# Substitutions in a nanobody designed against a Frankiaceae plasmid stabilization system protein

Target, a plasmid stabilization system protein from Frankiaceae: MARYTIRWVTYAEQQRDTLPSESRHDLEALLNRLINDPRRQGTYDKRTELWRTVFGYGLLTYSIEDRWVTITVLRATWIG

Starting nanobody (the binder), numbered sequentially along the chain: QVKLEESGGGLVQAGGSLRLSCAASERNLDEALMAWFRQAPGAEREFVAVIILLGGRTYYADSVKGRFTISRDNAKVTVYLQMNNLKREDTAVYFCAVQLEPSKMRDEGLYDYWGQGTQVTVSS

Predicted structure:
């Protein structure tokens, strides 16, 4: 079975690029878990139809599109 | 609206312990930040500790690290601050606060709801 592909919307990509270096390993570990089993990594919000999870002191908001085997990252917020 | 109610404050001797509680009202706060701040007489309110309810990760001010522990109950409606080895400089009013949309965890201006505070007094 194909693993999920992660794509980043422009806003989230910009947030990712400003994350502190200390977040790198936690984010990479999270992304590796997401590509294998995205529904187990976070909590689904019915109002927005989006998923949220954490990586260290970062928060990730994403959607899952099974038809295209794609995870779209909409936000990556550092709260540290 | 989230209502926060602190309890557990009081008078304690230096070296002693207290546990503060913060009960949140009927709202589910699965992804919020819940934090403790404190204010000594004549001082600015300062950050003490925070728990990120999504995932349970914690962060502490340097002045309390190793002595204080923030935690939550299984139902995620009550947050605790266990304060050990208390010192005179820990004397303050302790406030519970919630940041509904997580952003900067130490910035008191970003917290949306506040409790009325509970007094902790540490005697020599």

All structures and effects on binding were computational predictions, not measurements.

## Round 1: L33I and L54Y

L33I in CDR1 with L54Y in CDR2 seemed to leave predicted affinity about where it was. Binder L33 had rested against target I79, whereas isoleucine found no steady partner. Binder Y54 kept leucine's contacts with target R52 and T53 but not V54. The lost contacts appeared dispensable, and the starting design remained the current lead.

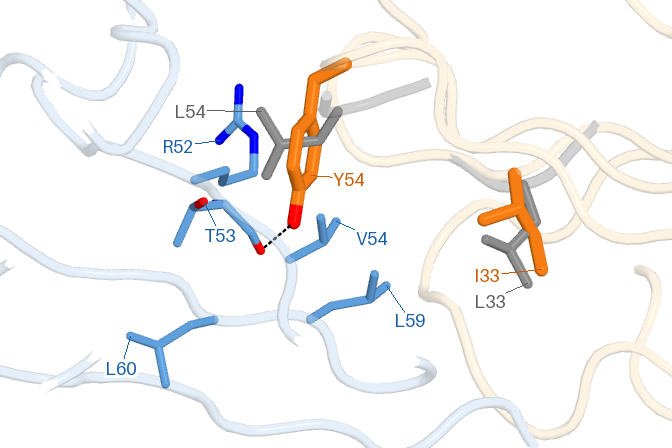
L54Y and L33I near target R52, T53 and V54, with old side chains gray, new ones orange and target residues blue. Dashes in these pictures mark polar contacts in a single prediction; only those that persist from model to model count as bonds in the text.

## Round 2: Y59Q and S103T

Y59Q in CDR2 with S103T in CDR3 left the nanobody a weaker predicted binder. Binder Y59 had lain against target Y57, while S103 only grazed target I79. The variant could not be placed reliably. Losing the aromatic pairing was a plausible but unisolated cause, and neither substitution was kept.

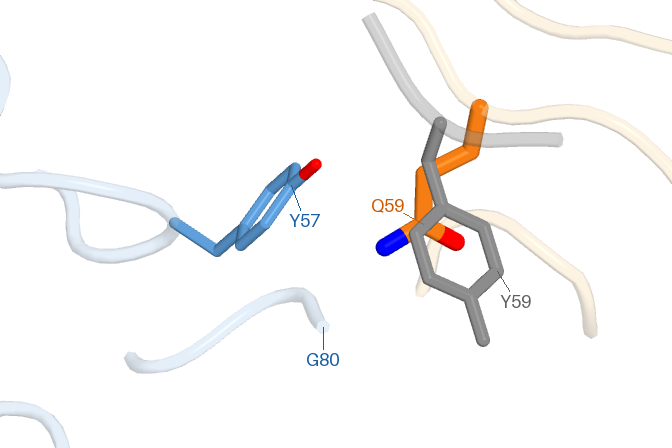
Y59Q with target Y57 and G80.

## Round 3: E31N, Y59F and E101I

The E31N, Y59F and E101I variant was a worse modelled binder than the current lead and was set aside. Its position on the target was uncertain. Asparagine removed the charge behind the salt bridge from binder E31 (CDR1) to target R52. Phenylalanine kept a ring for target Y57 but lacked the hydroxyl, and E101 (CDR3) had had no stable partner.

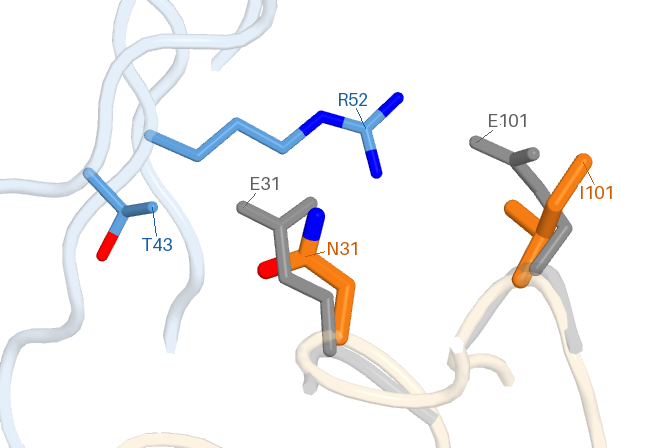
E31N and E101I with target T43 and R52.

## Round 4: I52F and P102Y

According to the model, I52F with P102Y likely diminished binding greatly, and both were dropped. Binder I52 (CDR2) had contacted target Y57 and I79, and P102 (CDR3) had met target L59. These particular rings may have fitted the hydrophobic patch poorly, although no dependable complex emerged to show it.

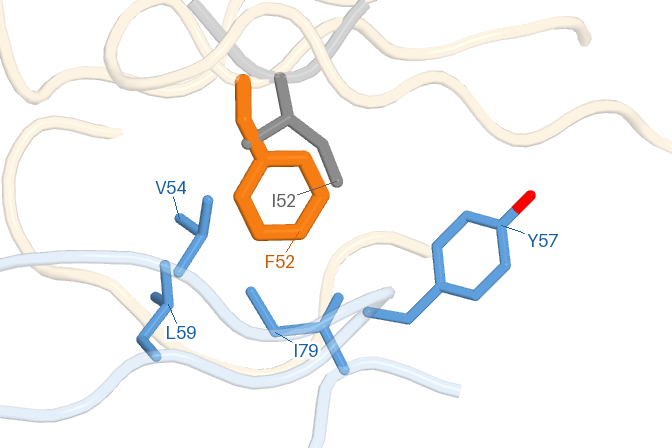
I52F with target V54, Y57, L59 and I79.

## Round 5: S103W and K104E

When S103W and K104E were introduced into CDR3, predicted binding was greatly weakened. Binder S103 had only brushed target I79, and K104 target W78, I79 and G80. The variant had no trustworthy pose, so these light contacts could not reveal whether added bulk or charge reversal was responsible. The current lead stood.

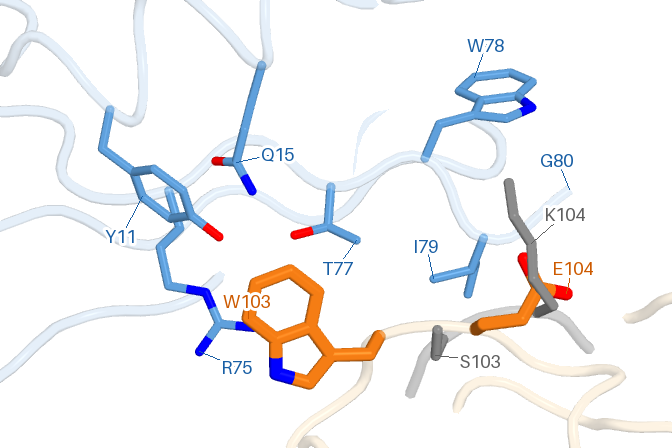
S103W and K104E near target T77, W78, I79 and G80.

## Round 6: L54S and P102F

The computed consequence of L54S with P102F was a loss in binding, and the pair was discarded. Serine offered little of the nonpolar surface that binder L54 had laid against target R52, T53 and V54. Phenylalanine replaced the rigid proline beside target L59. Placement was too uncertain to assign new contacts.

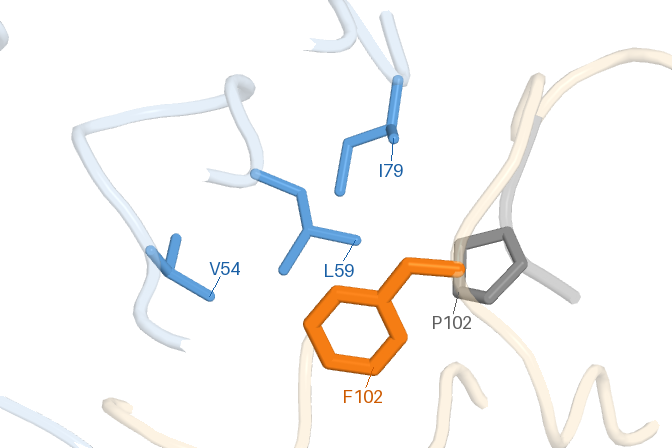
P102F with target V54, L59 and I79.

## Round 7: E31D and I52V

E31D with I52V appeared to raise predicted affinity, and this variant became the current lead. Binder D31 kept the salt bridge to target R52 without glutamate's additional side-chain contact. Binder V52 met target L59 instead of Y57 and I79.

Elsewhere, binder L54 moved from target T53 and V54 to T43 and D45, binder L33 left target I79, and binder D30 approached the like-charged target D45. Shortening both side chains while keeping their chemistry may have let the loops settle differently.

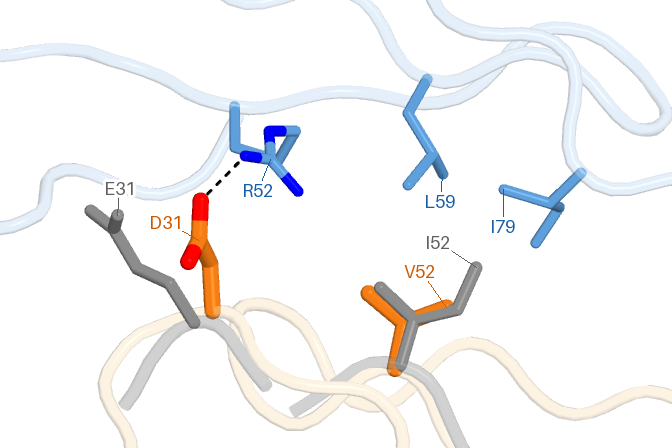
E31D and I52V with target R52, L59 and I79.

## Round 8: L33W and M105N

L33W with M105N produced a much weaker predicted binder, with no settled pose, and was rejected. Binder L33 no longer had a steady partner, but M105 (CDR3) had lain against target Y57 and I79, with a backbone-to-backbone hydrogen bond to I79. Polar asparagine may have suited that patch badly, though the bulky tryptophan could also have contributed.

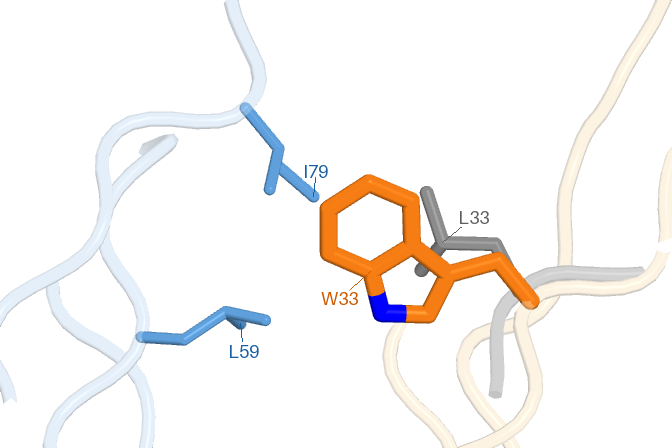
L33W with target L59 and I79.

## Round 9: V52T and S103Y

The V52T and S103Y variant was modelled as a far worse binder than the current lead, which was retained. Threonine introduced a hydroxyl where binder V52 had met hydrophobic target L59. Tyrosine added bulk where binder S103 had skimmed target T77, W78 and I79. Either might have been disruptive, and the arrangement of the complex was unresolved.

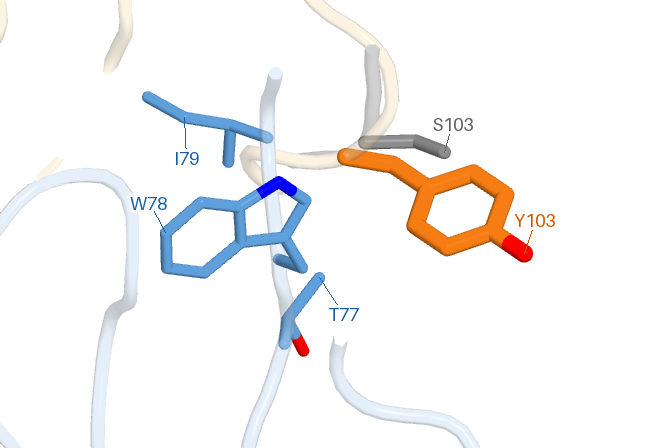
S103Y with target T77, W78 and I79.

## Round 10: D31Y, L33P and Y59R

The model suggested that D31Y, L33P and Y59R together sharply diminished binding, and none was kept. Binder D31 had bridged to target R52, while Y59 had contacted target Y57 and I79 and hydrogen-bonded to the target G56 backbone. The acid and that aromatic ring were both removed, and proline may have distorted CDR1 despite L33 lacking a partner. No reliable pose remained.

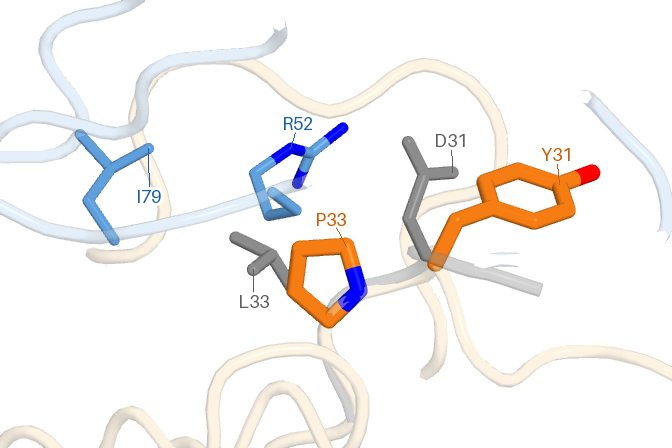
D31Y and L33P with target R52 and I79.

## Round 11: V52I, P102W and S103G

Introducing V52I, P102W and S103G weakened predicted binding, so the current lead was unchanged. Binder I52 returned from target L59 to Y57 and I79. Binder W102 reached target I79 as well as L59, while G103 only grazed I79.

The pose shifted: binder L54 left target T43 and D45 for V54, binder L33 regained target I79, and binder R57 regained target G56. This partial return to the starting arrangement suggested a role for position 52.

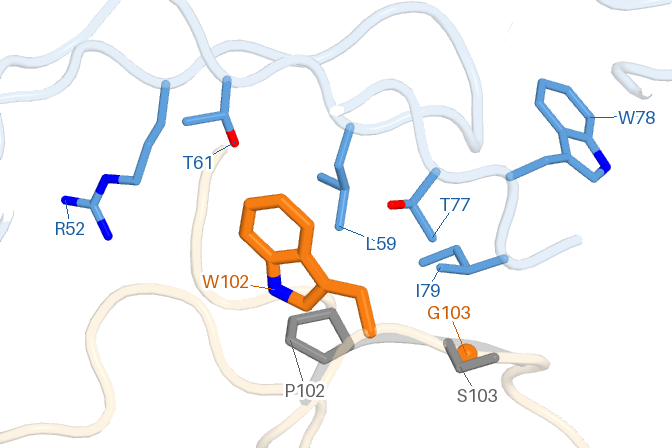
P102W and S103G near target L59, T77, W78 and I79.

## Round 12: R57K, E101R and P102F

For R57K, E101R and P102F, the computed consequence was a large loss in binding, and all were dropped. Binder R57 (CDR2) had contacted target V54, and P102 target L59. In the current lead, binder E101 formed a salt bridge with target R75, so arginine plausibly replaced attraction with repulsion. The variant's uncertain placement prevented confirmation.

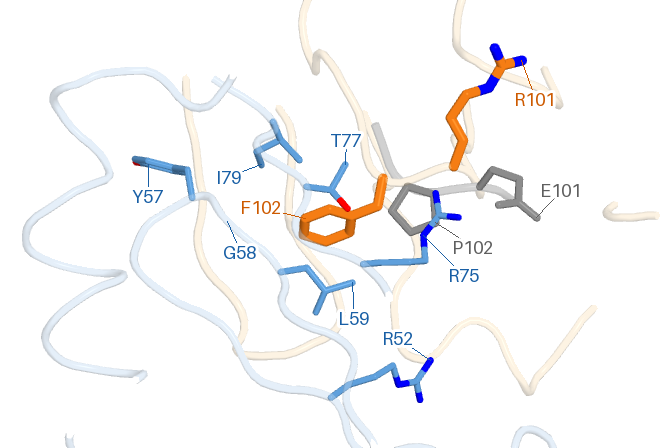
P102F and E101R near target R52, L59 and R75.

## Round 13: L54Y, Y59W and R106N

L54Y, Y59W and R106N seemed to lower predicted affinity and were not adopted. Binder Y54 kept leucine's contacts with target T43, D45 and R52, added Y44, and hydrogen-bonded to the Y44 and D45 backbone. Binder K104 also gained a hydrogen bond, to the target G80 backbone.

Binder W59 stayed against target Y57 and I79 but lost the bond to G56, and N106 (CDR3) lacked arginine's slight contact with target Y57 and G80. These losses may have outweighed the gains, but the contacts gave no clear explanation.

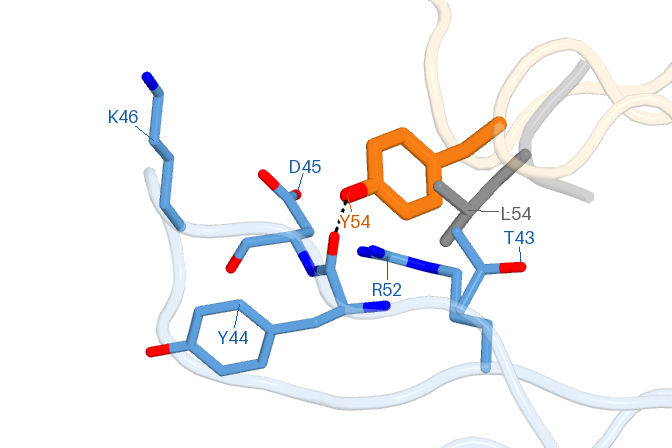
L54Y with target T43, Y44, D45 and R52.

## Round 14: G55I and P102W

G55I with P102W made the nanobody a stronger predicted binder, and both were carried forward. Binder G55 (CDR2) had hardly reached target T43, whereas isoleucine lay across target R52, T53 and V54. Binder W102 kept proline's contact with target L59 and added R52 and T77. Both probably covered more of the target's strands, including the aliphatic part of R52.

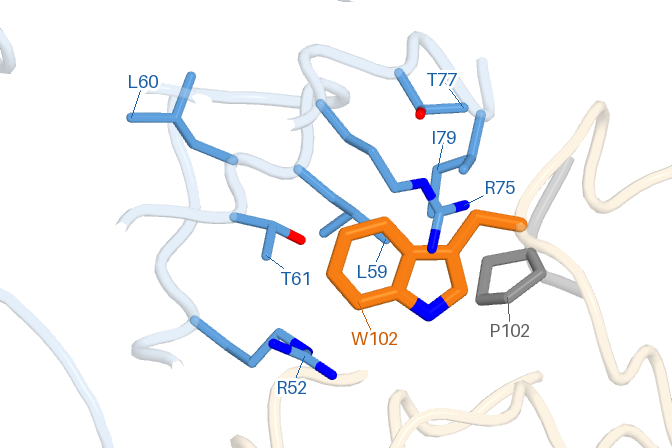
P102W near target R52, L59, R75 and T77.

## Round 15: I55G and R106S

The I55G and R106S variant was a far worse modelled binder than the current lead and was discarded. Binder G55 surrendered isoleucine's contacts with target R52, T53 and V54, leaving a slight touch on T43. Binder S106 lost arginine's marginal contact with target Y57 and G80. Isoleucine's loss seemed the likelier cause, although it was not tested alone.

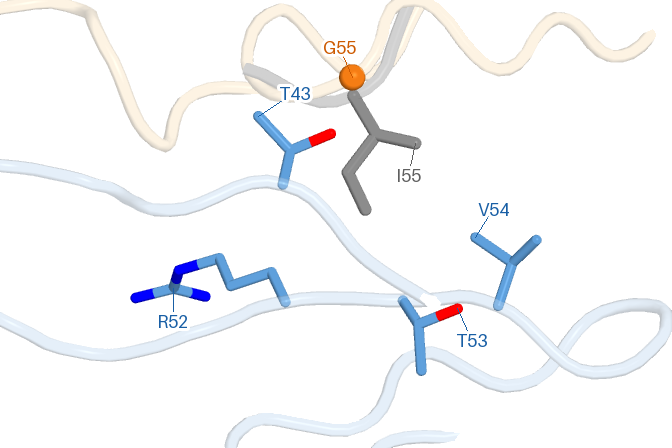
I55G with target T43, R52, T53 and V54.

## Round 16: D31Q, W102I and S103Y

By the model's account, D31Q, W102I and S103Y likely reduced binding severely, and the current lead stood. Neutral glutamine removed binder D31's repulsion with target D45 but also its salt bridge to R52. Isoleucine offered less surface than binder W102 had spread over target R52, L59 and T77, and tyrosine may have crowded target T77 to I79. No convincing complex was obtained.

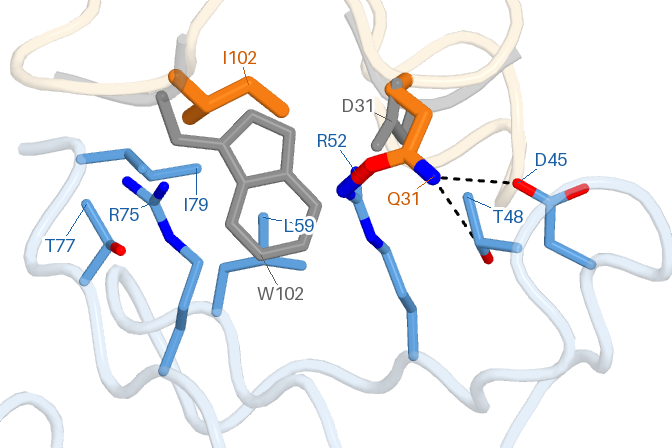
W102I and D31Q near target D45, R52, L59 and T77.

## Round 17: Q99R, E101D and S103G

When Q99R, E101D and S103G were introduced into CDR3, predicted binding improved, and all were kept. Binder position 99 had no steady partner before or after. Binder D101 preserved the salt bridge to target R75, and G103, like serine, skimmed target T77 to I79.

The changes lay elsewhere. Binder D30 and D31 gained salt bridges to target R47 and R75, respectively, and binder W102 reached target L60. Binder D31 moved away from target D45 and kept only its salt bridge with R52, while binder M105 lost side-chain contact with target I79. Better charge pairing may have explained the gain, which no single substitution could be credited with.

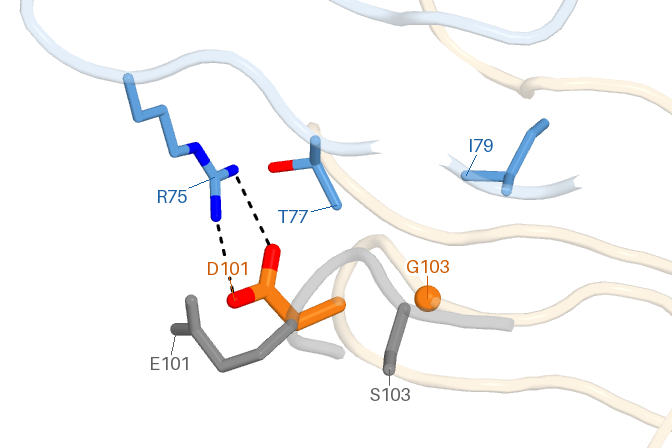
S103G and E101D with target R75, T77 and I79.

## Final design and target preferences

The best design combined E31D, I52V, G55I, Q99R, E101D, P102W and S103G. It had a confidently modelled interface and far better predicted binding than the start.

Final sequence: QVKLEESGGGLVQAGGSLRLSCAASERNLDDALMAWFRQAPGAEREFVAVIVLLIGRTYYADSVKGRFTISRDNAKVTVYLQMNNLKREDTAVYFCAVRLDWGKMRDEGLYDYWGQGTQVTVSS

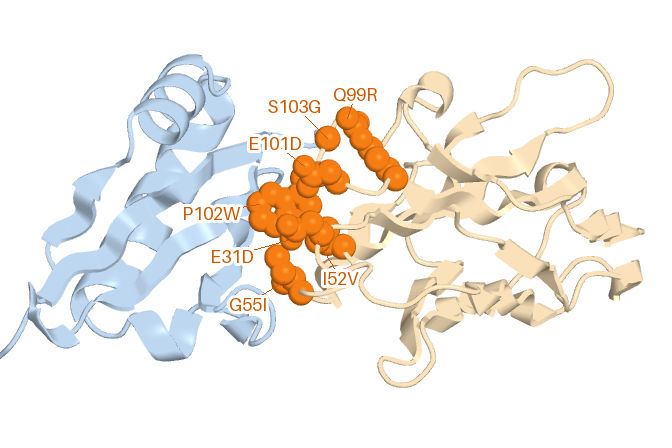
The whole final complex, with the target pale blue, the binder pale orange and side chains differing from the start as orange spheres.

The predictions favored acidic binder residues facing the target's arginines: D30 at R47, D31 at R52 and R75, and D101 at R75. They also favored nonpolar coverage of the target's strands, with binder V52 on L59, L54 on T43 and R52, I55 on R52 and T53, and W102 across R52, L59, L60, R75 and T77. Binder R57 lay against target V54. Binder Y59 and M105 met target Y57 and hydrogen-bonded to the backbone of target G56 and I79, respectively.

Variants fared worse in the model when they removed the acid at binder position 31 or 101, replaced Y59 or M105, or put a large ring at 103, where glycine or serine sufficed. At 102, only tryptophan featured in an improving substitution, and not in every combination. Because substitutions were always made together, these preferences remained inferences.